Designing a minibinder against an archaeal nucleotidyl transferase domain

The target is a polymerase nucleotidyl transferase domain-containing protein from Archaea, possibly just one domain of it.

Target sequence: MSSAEFLVKEARRRAEVFRNLRHYLERLADVIARLDPSAEVYLFGSVAENRHLLSSDIDILVVSEKKPGEVLAELWRKGFGDPFEVHVVAADALEDYRRRTTLVKINQPAEGK

Starting binder, 63 residues: SSELEEFKRIISERFRWAKENGDEKAFKKGMKIVYARIIFLLGQGKEDDAFELAELVERLMAQ

The two are predicted to dock like this:
Amino acid sequence: MSSAEFLVKEARRRAEVFRNLRHYLERLADVIARLDPSAEVYLFGSVAENRHLLSSDIDILVVSEKKPGEVLAELWRKGFGDPFEVHVVAADALEDYRRRTTLVKINQPAEGK
Amino acid sequence: SSELEEFKRIISERFRWAKENGDEKAFKKGMKIVYARIIFLLGQGKEDDAFELAELVERLMAQ
């Protein structure tokens, strides 16, 4: 496969992800739940506010006490690279995000808030 | 003179600046813009134009 063919294939994959966003978010949340059952997963940024462009990242906030590198590596291994932009934080950082942006919870490990 | 030729000129300049400054973030931003344009062209049925853009980007990255 040429590099140009690869770039177009990646662009098509990006479009596929945005077209089927609910499916991919559910699968991402499932990967996180298997890694850390107590984790919370939120969507934020332009996608959560329904103002995104095809060039946008899909901004994900993972609230977990696991090391960020471990979470990011597992998501990468499961195919959640571009267009996903994943931030891993401990619970004490969640309130700062909540003040600055709309958070849409995408997993339901407990009674939803 | 076409919109594609103008976009190609702009994106070429962005990648050149990013390379000259060693700015990995700027490269990543440029790639996201390229992906969006490729998706746009594909959505318009302009597959040849999408591949032309991809080939330009391949040449810019082969350094």

The site lies along the target's first helix, where Ala4, Leu7, Val8, Ala11 and Ala15 form a nonpolar strip bordered by Glu5, Glu10, Arg12 and Arg14. A nearby target loop adds Leu54, Ser55 and Asp57. The binder meets this surface with its helices 2 and 3. All structures and binding effects here are model predictions, and experiments might show otherwise.

1. Q: In the starting binder, Met31 on helix 2 grazes target Leu7, and Phe51 on helix 3 rests against target Glu5 and Val8. Would you expect M31F/F51N to loosen the binder's hold? A: Yes, the predicted hold loosens greatly, and no reliable bound arrangement emerges. Losing the ring at 51 may uncover nonpolar surface, but this candidate cannot separate the two replacements.

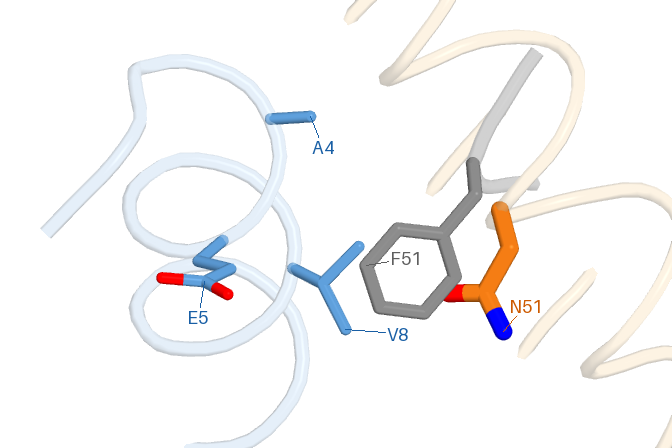
F51N beside target Ala4, Glu5 and Val8, with the old side chain gray, the new one orange and target residues blue. In every panel, a dashed line is a polar contact in that particular model; some don't hold up in repeat predictions, and the text doesn't count them.

2. Q: On binder helix 3, Glu47 forms a salt bridge with target Arg12, and Val57 contacts target Leu7. Would E47I/V57I be a stronger or a weaker candidate? A: Much weaker, the prediction suggests, with no settled docking position. Isoleucine cannot pair with arginine's charge, and extra bulk at 57 might crowd the interface.

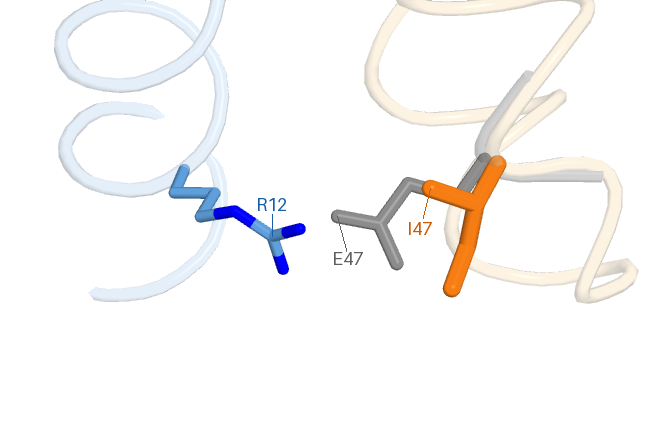
E47I near target Arg12, overlaid on the earlier design's pose.

3. Q: Is binding preserved, improved or reduced following E47N alone, which replaces the binder's acidic partner for target Arg12? A: Predicted binding is reduced, so the starting binder remains the best design so far. The new contacts are uncertain. Asparagine is polar but shorter and neutral, suggesting that Arg12 needs a negative charge within reach.

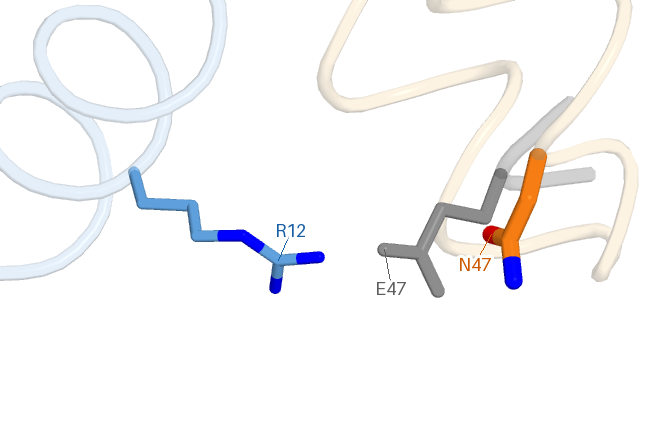
E47N beside target Arg12.

4. Q: Binder Leu42 on helix 2 lies against target Arg12, while Met61 on helix 3 has no consistent target contact. In which direction, if any, does L42E/M61R move binding? A: Sharply upward in the model, making this the best design so far. Glu42 forms a salt bridge with Arg12, and Arg61 brushes target Leu7. Binder Met31, Lys32 and Ile39 gain packing against target Leu7, Arg14 and Arg12, respectively. Meanwhile, binder Glu47 gives up its bridge, Phe51 leaves target Val8, and Glu58 loses its hydrogen bond to the backbone of target Ala4. Position 42 may be the better place for an acid facing Arg12, although neither replacement is tested alone.

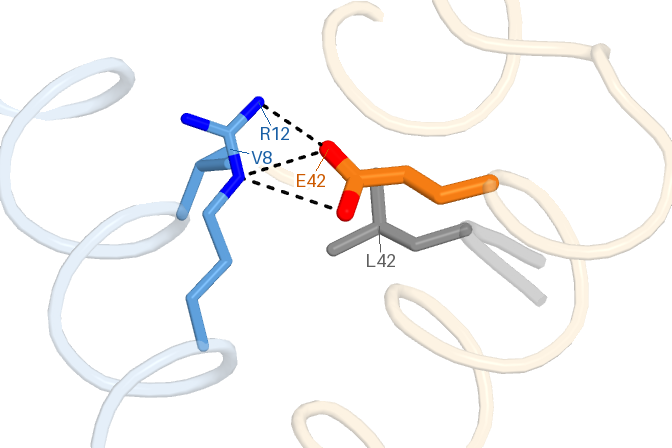
L42E beside target Val8 and Arg12.

5. Q: On binder helix 2, Ile38 touches target Val8 and Ala11, while Ile39 sits among target Ala11, Arg12, Ala15 and Leu54. Would you expect I38L/I39V to loosen the hold? A: Yes, the modelled hold is far looser, and the binder's placement becomes uncertain. Both replacements remain nonpolar, so shape probably matters: leucine branches differently, and valine is a carbon smaller.

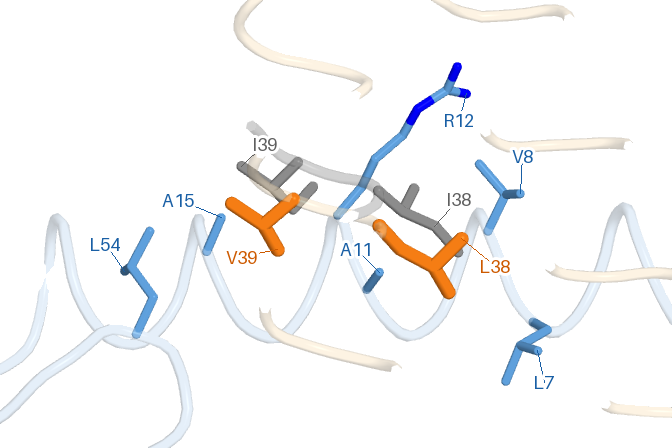
I38L/I39V among target Leu7, Val8, Ala11, Arg12, Ala15 and Leu54.

6. Q: Binder Ala54 on helix 3 sits against target Ala4. Would A54T make a stronger or a weaker candidate? A: Far weaker by prediction, with no dependable complex. Facing alanines let helices approach closely, and threonine's branched side chain may wedge them apart.

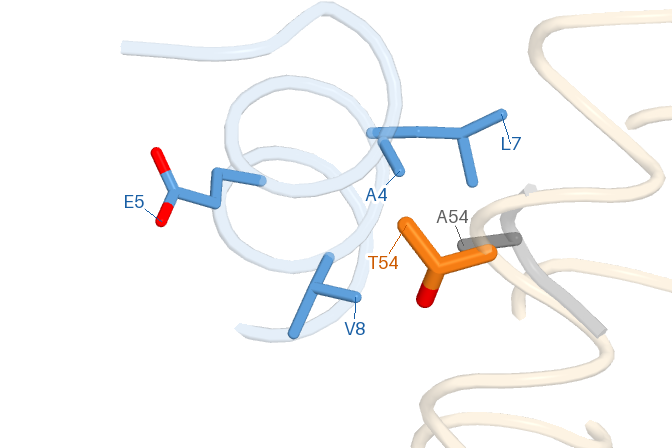
A54T near target Ala4, Glu5, Leu7 and Val8, overlaid on the earlier pose.

7. Q: On binder helix 2, Ala36 meets target Leu54, and Ile38 meets target Val8 and Ala11. Is binding preserved, improved or reduced following A36W/I38W? A: Computed binding is greatly reduced, and no clear fit appears. The tryptophans probably demand more room than the interface offers, though either could be responsible.

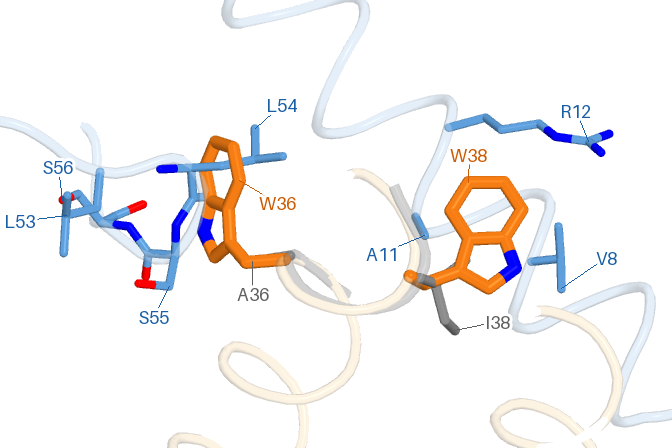
A36W/I38W on the earlier pose, near target Val8, Ala11, Arg12, Leu54 and Ser55.

8. Q: Binder Ile39 touches both the target helix and target Leu54, while binder Glu42 pairs with target Arg12. Which way, if at all, does I39M/E42Y shift binding? A: Steeply downward in the prediction, leaving the contacts unresolved. Tyrosine removes the negative charge and methionine changes the packing shape, so both may contribute.

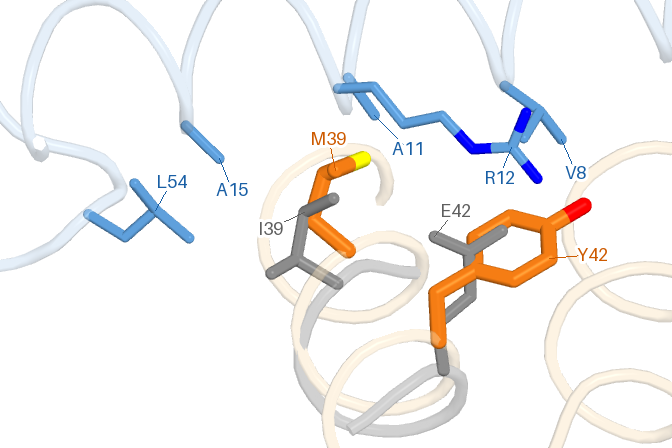
I39M/E42Y on the earlier pose, with target Val8, Ala11, Arg12, Ala15 and Leu54.

9. Q: Would you expect A54I, replacing the binder alanine that faces target Ala4, to loosen the hold? A: Yes, the predicted hold loosens severely, with no trustworthy placement. Nonpolar isoleucine and polar threonine both fare badly here, which points to size or branching more than polarity.

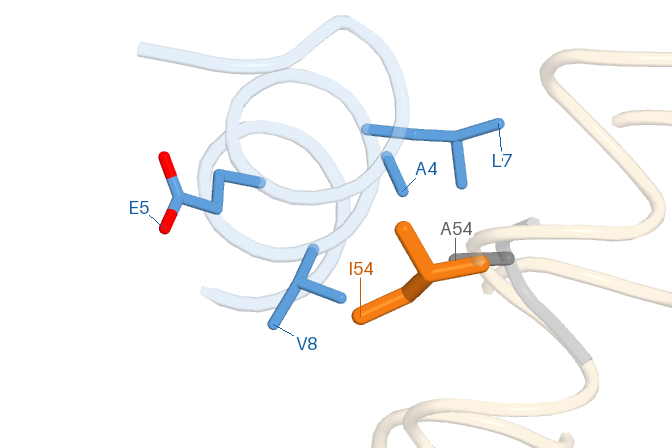
A54I superimposed on the earlier pose, beside target Ala4, Glu5, Leu7 and Val8.

10. Q: Binder Phe51 now covers target Ala4 and Glu5. Would F51N alone give a stronger or a weaker candidate? A: Much weaker, the model suggests, and it finds no convincing complex. This isolates a replacement from candidate 1, albeit in a newer design. A small amide probably cannot replace the ring's broad packing surface.

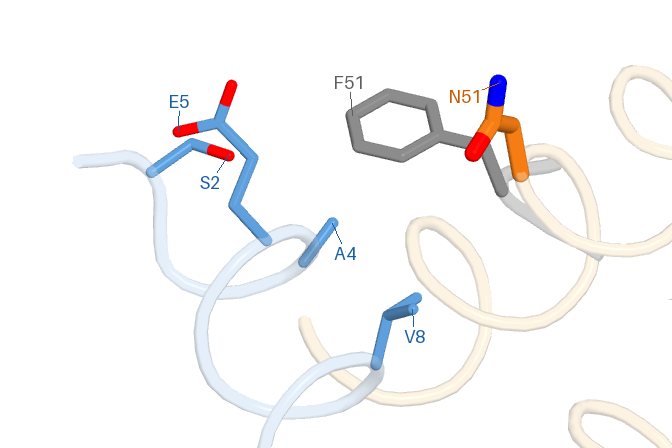
F51N on the earlier pose, with target Ser2, Ala4, Glu5 and Val8.

11. Q: Binder Ile39 nestles among target Ala11, Arg12, Ala15 and Leu54. Is binding preserved, improved or reduced following I39M alone? A: Greatly reduced in the prediction, even with binder Glu42 intact. No stable placement emerges. Flexible, unbranched methionine may fill this space less snugly than isoleucine.

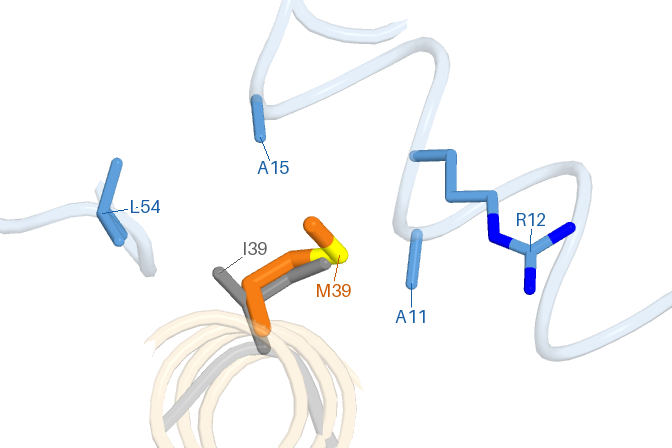
I39M among target Ala11, Arg12, Ala15 and Leu54.

12. Q: On binder helix 2, Lys32 bridges to target Asp57 and touches target Arg14 and Ser55. Binder Tyr35 lies across target Leu7, Glu10, Ala11 and Arg14. What is the direction of any change with K32R/Y35R? A: Downward: modelled binding deteriorates badly, and the arrangement is unclear. Position 32 keeps its charge but changes shape, while 35 trades its ring for a positive charge near Arg14. Either could disrupt the fit.

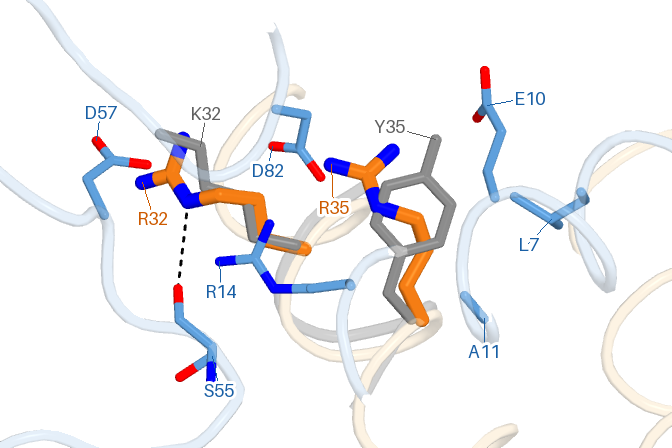
K32R/Y35R with target Leu7, Glu10, Ala11, Arg14, Ser55, Asp57 and Asp82.

13. Q: Binder Arg37 on helix 2 makes no lasting target contact, whereas Phe51 rests on target Ala4 and Glu5. Would you expect R37M/F51E to loosen the hold? A: Yes, the computed hold is far looser, without a reliable docking position. Ring loss is a plausible cause, as with F51N, and glutamate might also repel Glu5. A contribution from R37M remains possible.

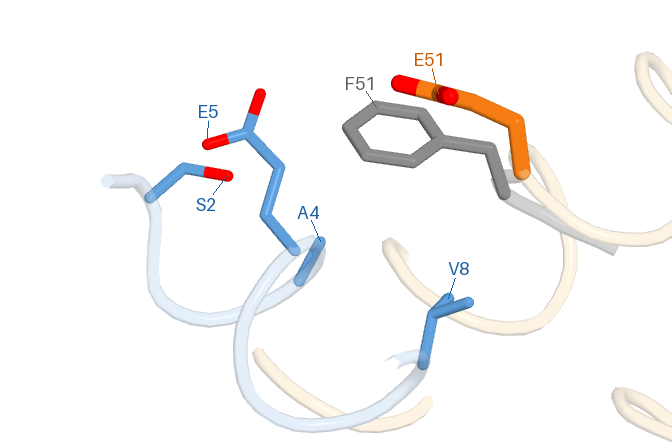
F51E overlaid on the earlier pose, near target Ser2, Ala4, Glu5 and Val8.

14. Q: Binder Lys32 touches target Arg14 and Ser55 and pairs with target Asp57. Would K32I be a stronger or a weaker candidate? A: Far weaker, according to the prediction, with no well-defined interface. Isoleucine has neither lysine's reach nor its charge, so losing the salt bridge is a likely cause.

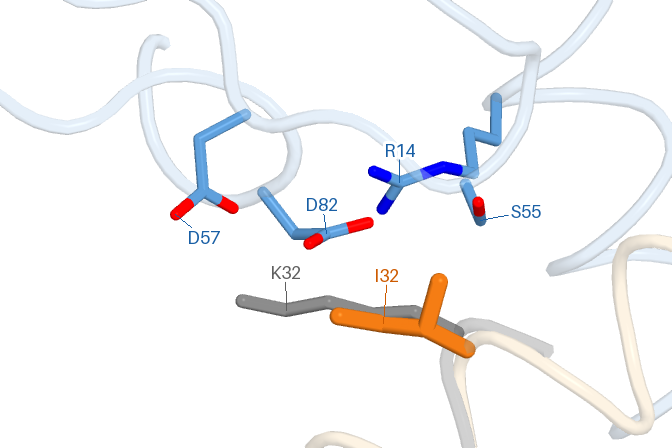
K32I on the earlier pose, beside target Arg14, Ser55, Asp57 and Asp82.

15. Q: Binder Glu58 on helix 3 leans against target Ser3 and Leu7. Is binding preserved, improved or reduced following E58A? A: Predicted binding is improved, and E58A joins L42E/M61R in the best design so far. Ala58 retains the contact with Ser3, while binder Met31 and Ile38 lose packing against target Leu7 and Val8, respectively. These contacts do not explain the gain. Alanine may help by favoring the helix or by removing an unpaired charge from the interface.

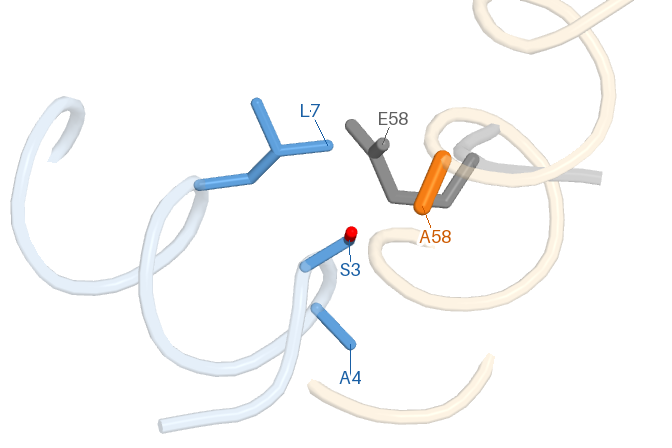
E58A beside target Ser3, Ala4 and Leu7.

16. Q: Binder Tyr35 spans target Leu7, Glu10, Ala11 and Arg14, and binder Ala54 faces target Ala4. Which way, if at all, does binding move with Y35I/A54L? A: Far downward in the model, with no credible bound arrangement. Leucine fits the pattern of larger residues faring poorly at 54, but losing the tyrosine ring may matter too.

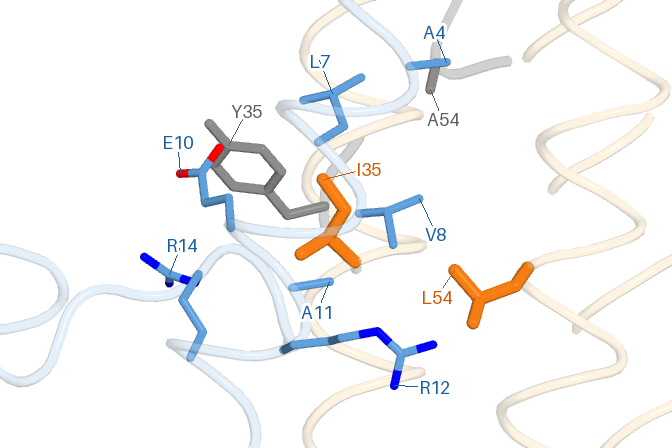
Y35I/A54L on the earlier pose, with target Ala4, Leu7, Val8, Glu10, Ala11, Arg12 and Arg14.

17. Q: On binder helix 2, Gly30 has no regular target contact, and Met31 only skims target Leu7. Would you expect G30A/M31T to loosen the hold? A: No, the predicted hold tightens, and both replacements are kept. Neither new residue steadily touches the target, and binder Lys32 now lies close to the similarly charged target Arg14, so the contacts offer no explanation. Replacing glycine with alanine may steady the helix, but its effect is not isolated.

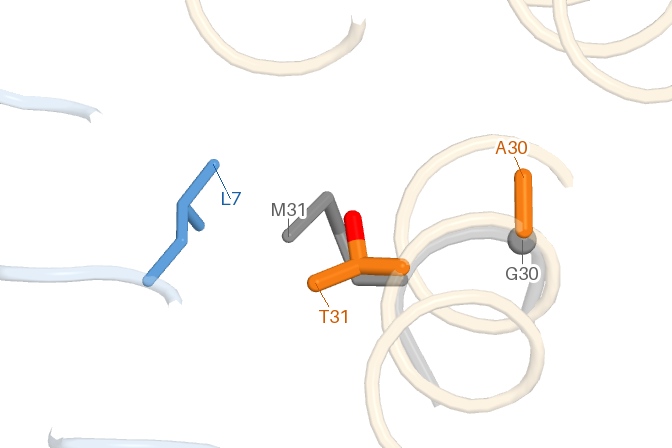
G30A/M31T near target Leu7.

The best design overall is candidate 17, which carries G30A/M31T/L42E/E58A/M61R. It is predicted to bind far better than the starting binder, with a confidently modelled interface.

Final sequence: SSELEEFKRIISERFRWAKENGDEKAFKKATKIVYARIIFLEGQGKEDDAFELAELVARLRAQ

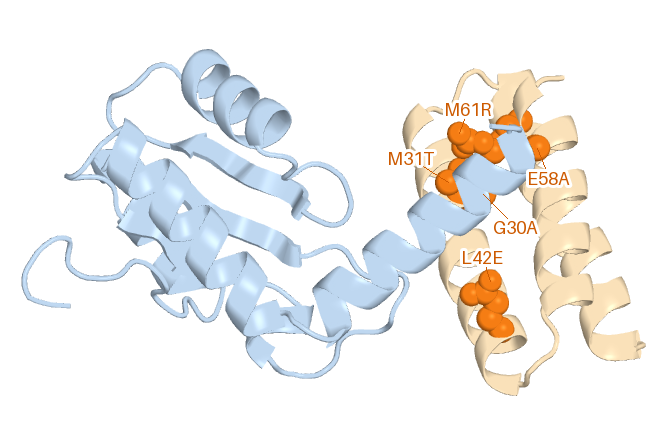
The whole final complex, with the target pale blue, the binder pale orange and side chains that differ from the start as orange spheres.

What does this target want from a binder? The predictions favor close nonpolar packing along its first helix, flanked by salt bridges. On binder helix 2, that means isoleucine at 39, where even methionine fares poorly, and lysine at 32 to reach target Asp57. Target Arg12 appears to want an acidic partner, supplied in the best design by Glu42. Binder Tyr35, Ala36 and Ile38 complete this face, although the evidence for each comes only from paired replacements.

On binder helix 3, the predictions favor phenylalanine at 51 and alanine at 54 against target Ala4, and alanine over glutamate at 58 beside target Ser3. Binder Val57 and Arg61 rest against target Leu7. The changes to avoid, by these predictions, are adding bulk at 54, swapping the ring at 51 for a polar side chain, reshaping Ile39, and leaving target Arg12 or Asp57 without an opposite charge.